# Reshaping a minibinder for a GST C-terminal domain

The target, a GST C-terminal domain-containing protein from Rhabditomorpha: MVEKSTEEVLEQYEKALRALSSQLGSKPYLFGNQPTEADALLFGHLFTIITMSLPCMDLKNAILNYTNLQDFVTRVETEYFKI

The starting binder, 94 residues long: MISKEDIIALEAVIELFAKLYYAIIFGDPEDKEKIKKLFRSLVSRVRKFSNVEDLLGFVKKIKKKLLSDERKEIYKEFSKVSDDAKEELLKLLS

This is the structural model for those sequences.
Amino acid sequence: MVEKSTEEVLEQYEKALRALSSQLGSKPYLFGNQPTEADALLFGHLFTIITMSLPCMDLKNAILNYTNLQDFVTRVETEYFKI
Amino acid sequence: MISKEDIIALEAVIELFAKLYYAIIFGDPEDKEKIKKLFRSLVSRVRKFSNVEDLLGFVKKIKKKLLSDERKEIYKEFSKVSDDAKEELLKLLS
Repeated sequence: MVEKSTEEVLEQYEKALRALSSQLGSKPYLFGNQPTEADALLFGHLFTIITMSLPCMDLKNAILNYTNLQDFVTRVETEYFKI
Repeated sequence: MISKEDIIALEAVIELFAKLYYAIIFGDPEDKEKIKKLFRSLVSRVRKFSNVEDLLGFVKKIKKKLLSDERKEIYKEFSKVSDDAKEELLKLLS
């Protein structure tokens, strides 16, 4: 099969989120106490999926399973972008 | 289901939010309020968009506002290291 089903794509996405959640752990940033360019990409990805009006909720629902990823997004928004 | 056009828009918006993160964390502190304003404008637009081409046009407009001479240098550096960061993230996904 050269084409992946919707379920296979979502399963691989969930595996990716689990790996990112494990890498983040309880740290403030992916690689420790200081942000890197990887954290910029993580924020861009997570915040966009959470915020953008997409016709499908599956990606957002997958992110909502990972409390530390949600906390990361909220912390960045609050600390750096809140007025 | 997510269309091909929606994926293109998603990737463009992801990149722009990542650039805004990079700009506010690593950029000039005197630009902080401008970056916050651009962030809010993008948030408002992505929550209500109904047309991919209009959204991509808006993304391009925001990118131009970020491309002052000083900010161009910051975003050039982000572009160079972004591929390395994507590789690190892809390794975590495997």

The site is largely helical. The binder's first helix lies along target residues Pro35 to Met52 and reaches Tyr80 and Phe81. Its second helix meets target Phe47 and Phe81, and its fourth sits near target Leu20 and Leu41. Every replacement below is in the binder, and every partner it touches is in the target. Nothing here is measured: structures and binding outcomes are all predictions.

## Round 1

Leu10 touches target Ile49, Ala18 touches Ala40 and Leu41, Phe39 touches Phe43, Phe47 and Phe81, and Arg47 touches Thr51. Does L10I/A18R/F39M/R47H weaken or strengthen the association?

It greatly weakens the predicted association, and no reliable pose emerges. Arginine may crowd Ala18's nonpolar pocket, but any of the four could contribute.

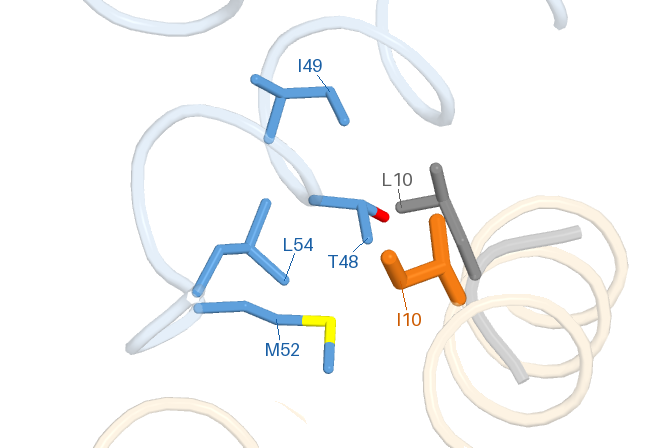
L10I near target Ile49 and Met52, with the old side chain gray, the new one orange and target residues blue. Here and below, any dashes link polar atoms that lie close in one sampled model; a bond that most other predictions lack is treated as absent in the text.

## Round 2

Met1 grazes target Pro55, while Tyr21 lies against Pro35, Asp39, Ala40, Phe43 and Val76. Does M1N/Y21E gain or lose affinity?

Neither; predicted affinity is about the same. Asn1 still grazes Pro55, and Glu21 touches Ala40, Phe43 and Phe81. The contacts do not explain why trading a ring for a charge costs so little.

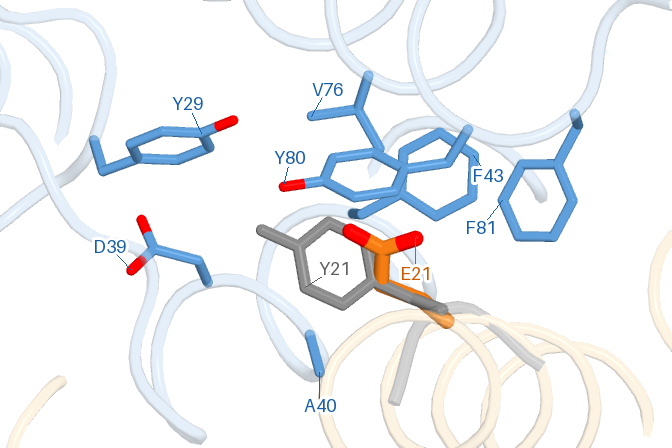
Y21E among target Ala40, Phe43 and Phe81.

## Round 3

Arg40 rests on target Ile83, and Leu55 brushes Met52. Which way does R40F/L55F move binding?

Downward, in the model. Neither phenylalanine finds a lasting partner, and binder Leu10, Phe78 and Ala85 lose contacts. Added hydrophobic bulk probably offers little where nothing receives it.

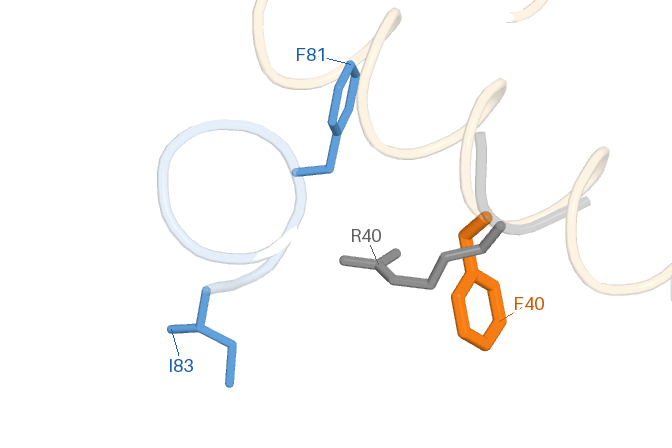
R40F beside target Phe81 and Ile83.

## Round 4

Leu10 meets target Ile49, Phe39 the three phenylalanines, Phe49 Met52 and Ser53, and Leu89 target Leu20 and Leu41. What does L10R/F39W/F49M/L89A do to affinity?

It lowers predicted affinity sharply. Arg10 lies against Met52 and Leu59, Trp39 trades Phe43 for Glu77, Met49 makes only glancing contact, and Ala89 loses touch. A charge among greasy side chains is one plausible cause.

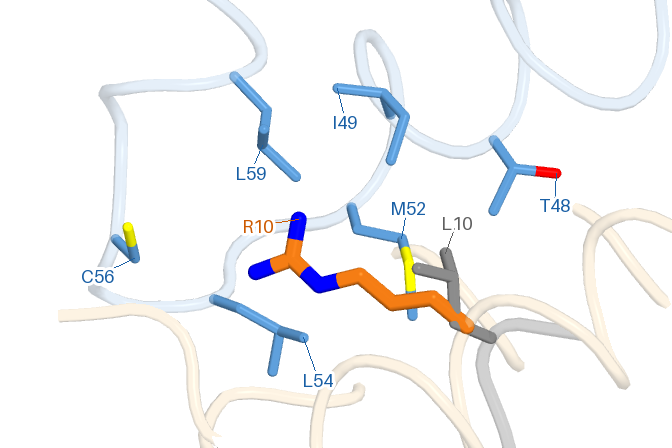
L10R near target Ile49, Met52 and Leu59.

## Round 5

In the first helix, Ile24 contacts target Tyr80 and Phe81, and Ile25 contacts Pro35 and Tyr80. How does I24Q/I25L alter the interaction?

The predicted interaction is enhanced, making this the best design so far. Both positions keep their partners, Gln24 adds a hydrogen bond to Tyr80's backbone, and binder Tyr21 gains both target rings. Glutamine's ability to pack and bond at once may help, though the two replacements are not separated.

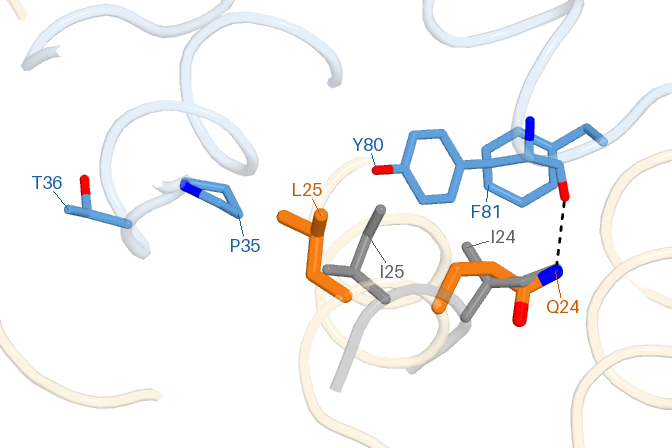
I24Q and I25L with target Pro35, Tyr80 and Phe81.

## Round 6

With I24Q/I25L carried forward, Leu25 sits on target Pro35 and Tyr80, and Lys76 has no regular partner. Does L25E/K76N strengthen or weaken the association?

The model has it weakening. Glu25 keeps both partners and even hydrogen-bonds to Tyr80, while Asn76 remains unengaged. That bond may not repay stripping water from a carboxylate.

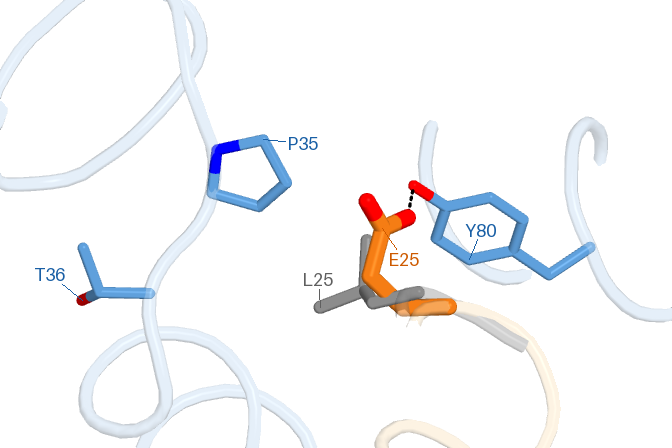
L25E beside target Pro35 and Tyr80.

## Round 7

Val13 leans on target Thr48, and Lys48 of the binder has no stable contact. Is affinity gained or lost with V13A/K48N?

Neither, by prediction. Ala13 only skims Thr48, and Asn48 stays free. Small gains elsewhere, such as binder Leu10 reaching Met52, may compensate.

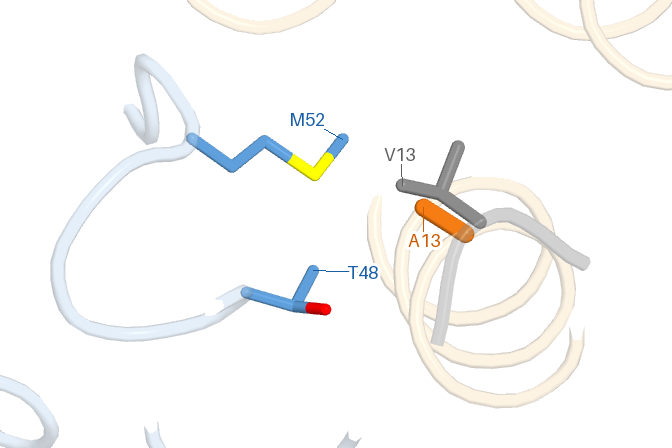
V13A near target Thr48 and Met52.

## Round 8

Leu25 covers target Pro35 and Tyr80, whereas Glu73, Ile74 and Lys76 in the fourth helix hold nothing steadily. In which direction does L25D/E73Y/I74L/K76D shift binding?

Predicted binding falls steeply, leaving no trustworthy pose. As in round 6, an acid at 25 is a suspect, although the others could disturb the binder's fold.

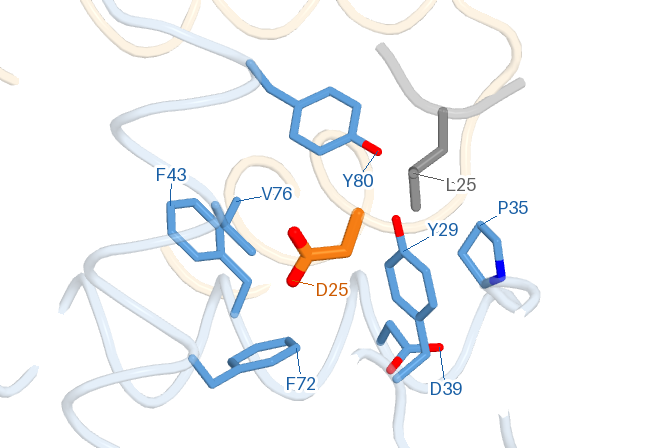
L25D laid onto the earlier design's pose, near target Pro35 and Tyr80.

## Round 9

Lys72, Ala85, Glu87 and Leu89 all lack persistent contacts in the best design so far. What happens to affinity with K72R/A85D/E87I/L89V?

Nothing meaningful is predicted. Asp85 reaches target Phe31 and Val89 reaches Ala38 and Leu41, while the other two stay unengaged. New contacts along this flank seem to count for little.

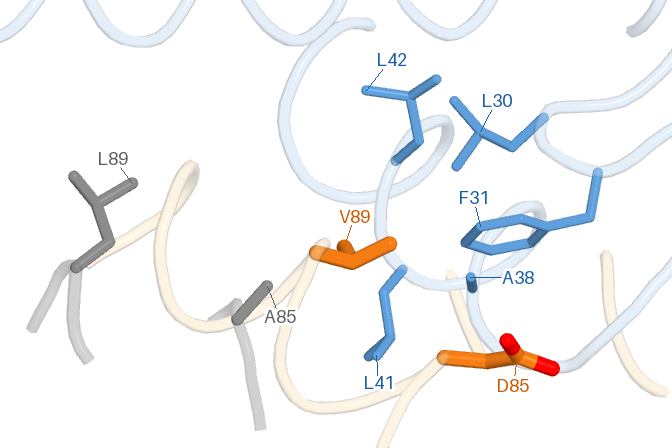
L89V and A85D near target Phe31, Ala38 and Leu41, with the old binder laid onto the new pose.

## Round 10

Binder Leu20 touches target Phe81, Gln24 bonds to Tyr80, Arg40 touches Ile83, and Glu88 has no fixed partner. How does L20Y/Q24N/R40F/E88D change the interaction?

The modelled interaction is greatly diminished. Tyr20 hardly meets Phe81, Phe40 settles on Phe81 and Lys82, and Asp88 stays free. Asn24 still packs but loses the backbone hydrogen bond, perhaps because it is one carbon shorter.

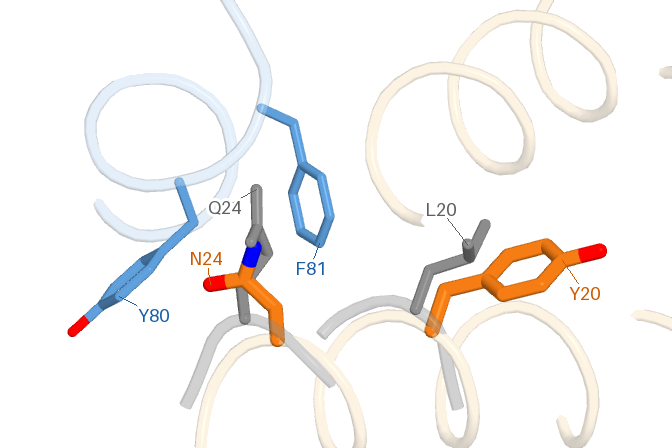
Q24N and L20Y against target Tyr80 and Phe81.

## Round 11

Binder Leu20 meets target Phe81, and Phe39 meets Phe43, Phe47, Glu77 and Phe81; Phe78 and Glu88 lack steady partners. Does L20M/F39K/F78I/E88L weaken or strengthen the association?

It is predicted to weaken it. Met20 keeps Phe81, positions 78 and 88 stay idle, and Lys39 forms a salt bridge with Glu77 while still touching the rings. That bridge may be poor compensation for an aromatic ring in an aromatic cluster.

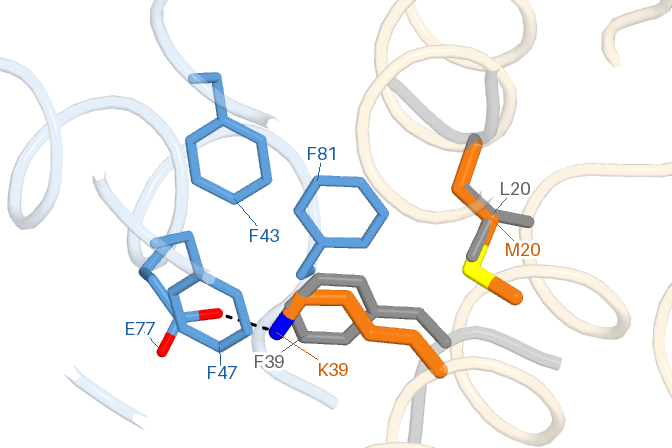
F39K and L20M with target Phe43, Phe47, Glu77 and Phe81.

## Round 12

Neither Ile2, at the binder's tip, nor Val81, in its fourth helix, touches the target consistently. Does I2F/V81L gain or lose affinity?

Computed affinity is essentially unchanged. Phe2 spreads over target Leu54, Pro55, Cys56 and Leu59, and Leu81 brushes Ala38. A terminus may be too mobile to profit from such packing.

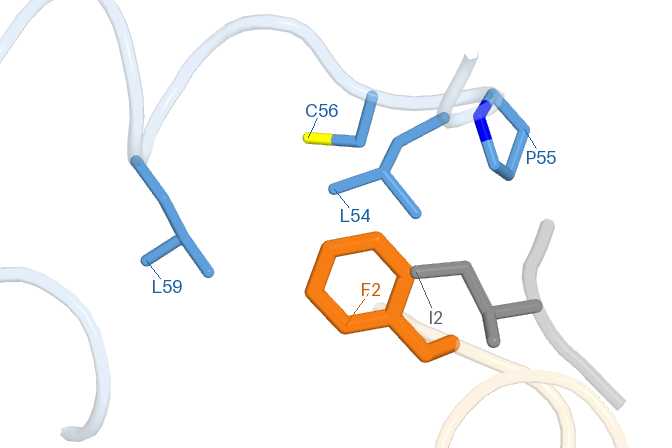
I2F beside target Leu54, Pro55, Cys56 and Leu59.

## Round 13

Ile2 and Leu92, near opposite ends of the binder, have no lasting partners. Which way does binding go with I2L/L92I?

Neither way, in the model. Leu2 picks up target Pro55, and Ile92 remains unattached. Swapping isomers at the margins probably changes too little.

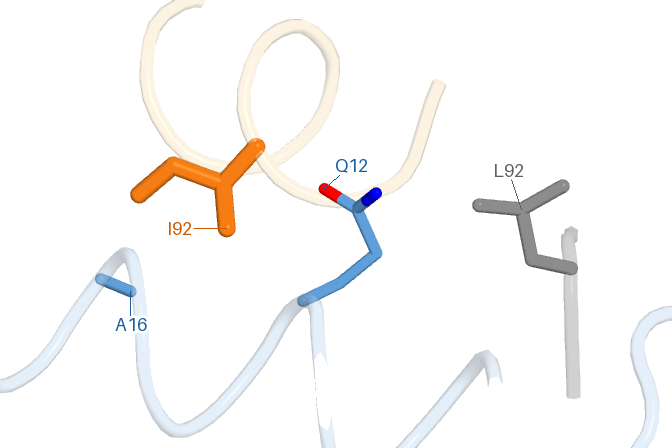
L92I near target Gln12 and Ala16, with the old binder laid onto the new pose.

## Round 14

Lys72, in a loop, and Ile74, in the fourth helix, stand clear of the target. What does K72M/I74M do to affinity?

Predicted affinity holds steady. Neither methionine engages the target, which likely explains the indifference.

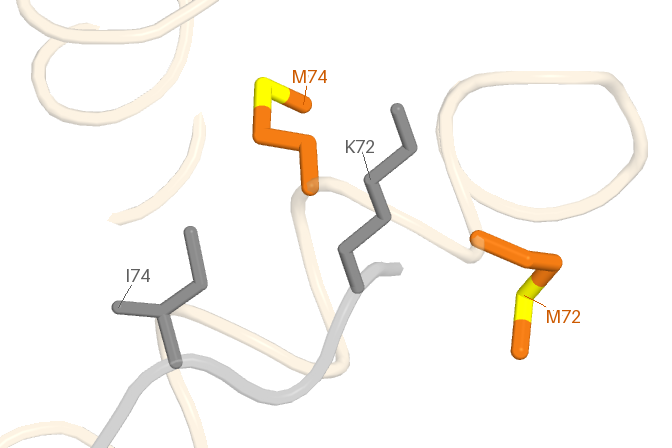
K72M and I74M, with the old binder laid onto the new pose and no target residue close enough to draw.

## Round 15

Leu10 touches target Ile49, Ile14 touches Gly44, His45 and Thr48, and Val43 touches Phe47; Leu89 has no consistent partner. How does L10I/I14S/V43K/L89F alter the interaction?

It enhances the predicted interaction, and this becomes the best design so far. Ile10 adds Met52 and Leu54, and Ser14 hydrogen-bonds to Thr48. Lys43 keeps Phe47 and forms a salt bridge with Glu77, despite the like charge of nearby target Lys82. Phe89 nestles among target Leu20, Leu30, Ala38, Leu41 and Leu42. Pairing polar groups while retaining nonpolar packing plausibly helps, but no single replacement can claim the credit.

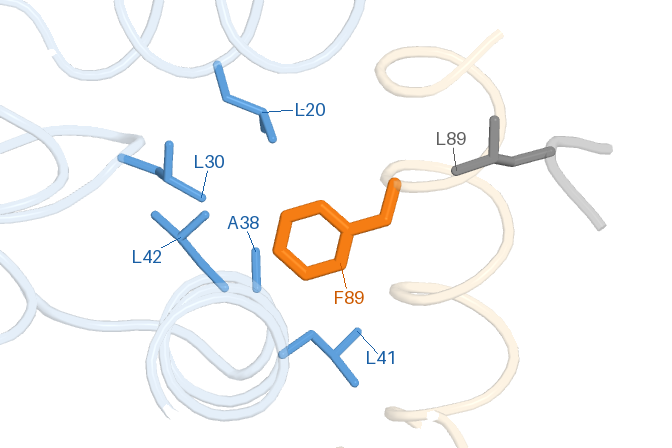
L89F among target Leu20, Leu30, Ala38, Leu41 and Leu42, with the old binder laid onto the new pose.

## Round 16

Those four replacements carry forward. Ala18 touches target Leu41, binder Leu20 touches Phe81, Tyr21 spans Asp39, Ala40, Phe43, Val76, Tyr80 and Phe81, and Phe89 occupies its leucine-rich patch. Does A18H/L20A/Y21W/F89I strengthen or weaken the association?

It weakens the modelled association. His18 adds Ala40, Ala20 keeps Phe81, Trp21 adds Tyr29, Pro35 and Phe72, and Ile89 retains only Leu41. The wider contacts at 18 and 21 may reflect crowding rather than better fit.

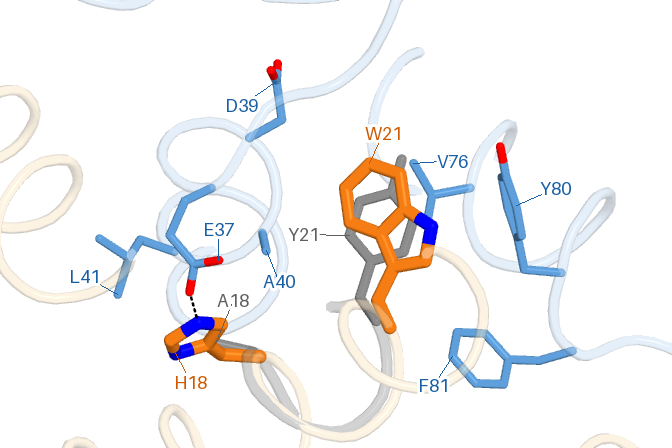
Y21W and A18H near target Ala40, Leu41, Val76 and Tyr80.

## Round 17

Tyr21 has those same partners, Tyr22 touches target Glu37 and Ala40, Phe26 touches Thr36, and Phe39 sits in the aromatic cluster. Is affinity gained or lost with Y21L/Y22F/F26M/F39I?

Much is lost, by prediction. Leu21 gives up only Asp39, Phe22 gives up Ala40, Met26 disengages, and Ile39 keeps just Phe81. Since position 21 tolerated glutamate earlier, the lost packing at 39 is the likelier cause.

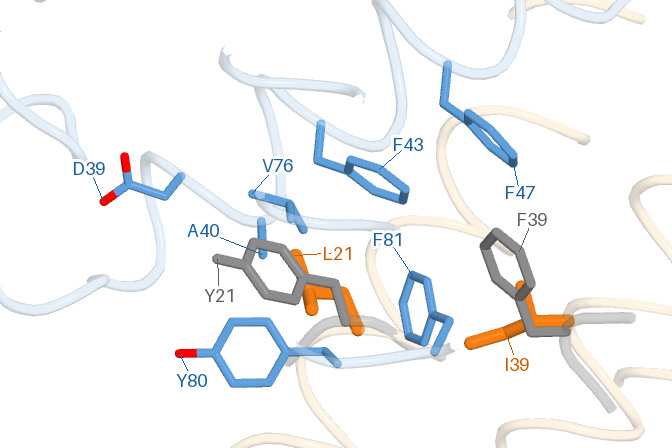
Y21L and F39I with target Phe43, Phe47, Tyr80 and Phe81.

## Round 18

Ile2 now rests on target Cys56 and Leu59, and Phe26 on Thr36. In which direction does I2F/F26M move binding?

There is no clear predicted shift. Phe2 adds Leu54, while Met26 lets go of Thr36. Both positions seem peripheral, which suggests F26M contributes little to round 17's drop.

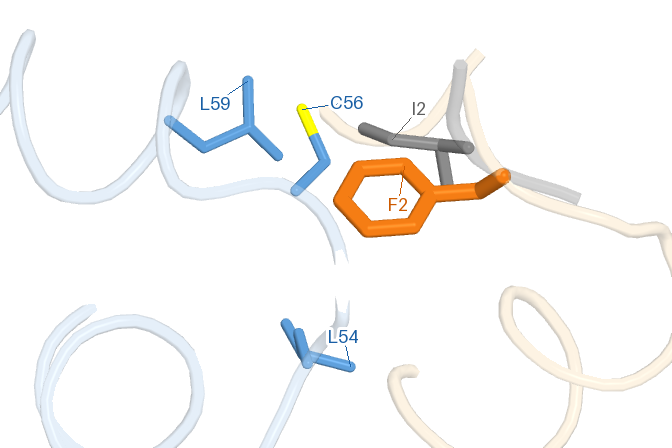
I2F against target Leu54, Cys56 and Leu59.

## Round 19

Phe26 touches target Thr36, Val81 touches Glu37, Phe89 fills its patch, and Leu92 skims target Ala16, Ala19 and Leu20. What does F26M/V81K/F89A/L92I do to affinity?

Computed affinity stays about level. Lys81 keeps Glu37, but Met26, Ala89 and Ile92 have no firm contacts. Phe89 thus looks dispensable, hinting that round 15's gain comes mainly from its other replacements.

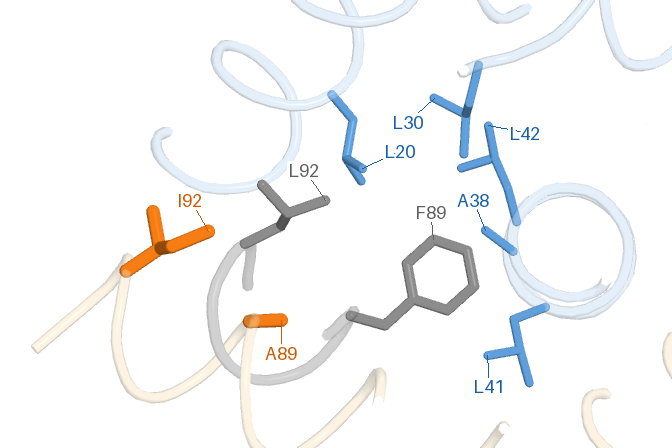
F89A and L92I near target Leu20, Leu30, Leu41 and Leu42.

## What this target wants

The overall best is the design from round 15, carrying L10I/I14S/I24Q/I25L/V43K/L89F. It is predicted to bind far better than the start, with a confidently modelled interface.

Its sequence: MISKEDIIAIEAVSELFAKLYYAQLFGDPEDKEKIKKLFRSLKSRVRKFSNVEDLLGFVKKIKKKLLSDERKEIYKEFSKVSDDAKEEFLKLLS

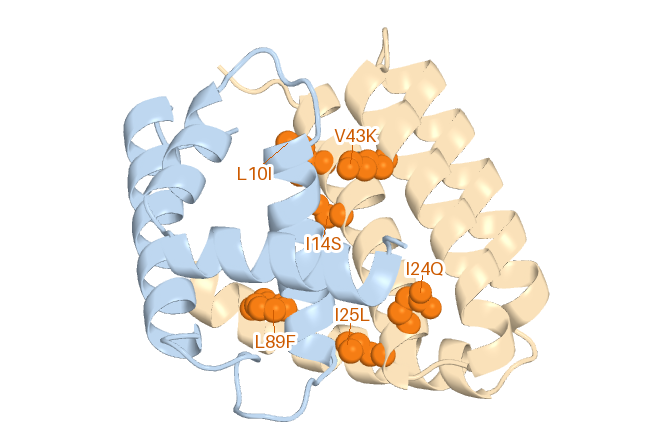
The final complex, with the target pale blue, the binder pale orange and side chains that differ from the start as orange spheres.

The predictions favor an interface carried by the binder's first two helices. They favor nonpolar packing: phenylalanine at 39 among target Phe43, Phe47 and Phe81, leucine at 20 and 25 against Phe81 and Tyr80 respectively, isoleucine at 10 by Ile49 and Met52, and a small alanine at 18. Around this packing they favor polar side chains with matching target partners: Gln24 for Tyr80's backbone, Ser14 for Thr48 and Lys43 for Glu77. Binder Tyr21 packs broadly but appears replaceable, and the termini and most tested fourth-helix positions seem forgiving.

Because replacements come in groups, the cautions are inferences. The predictions argue against acids at 25, arginine at 10, bulk at 18, phenylalanine at 40, shortening Gln24, and replacing the binder's Leu20 or Phe39.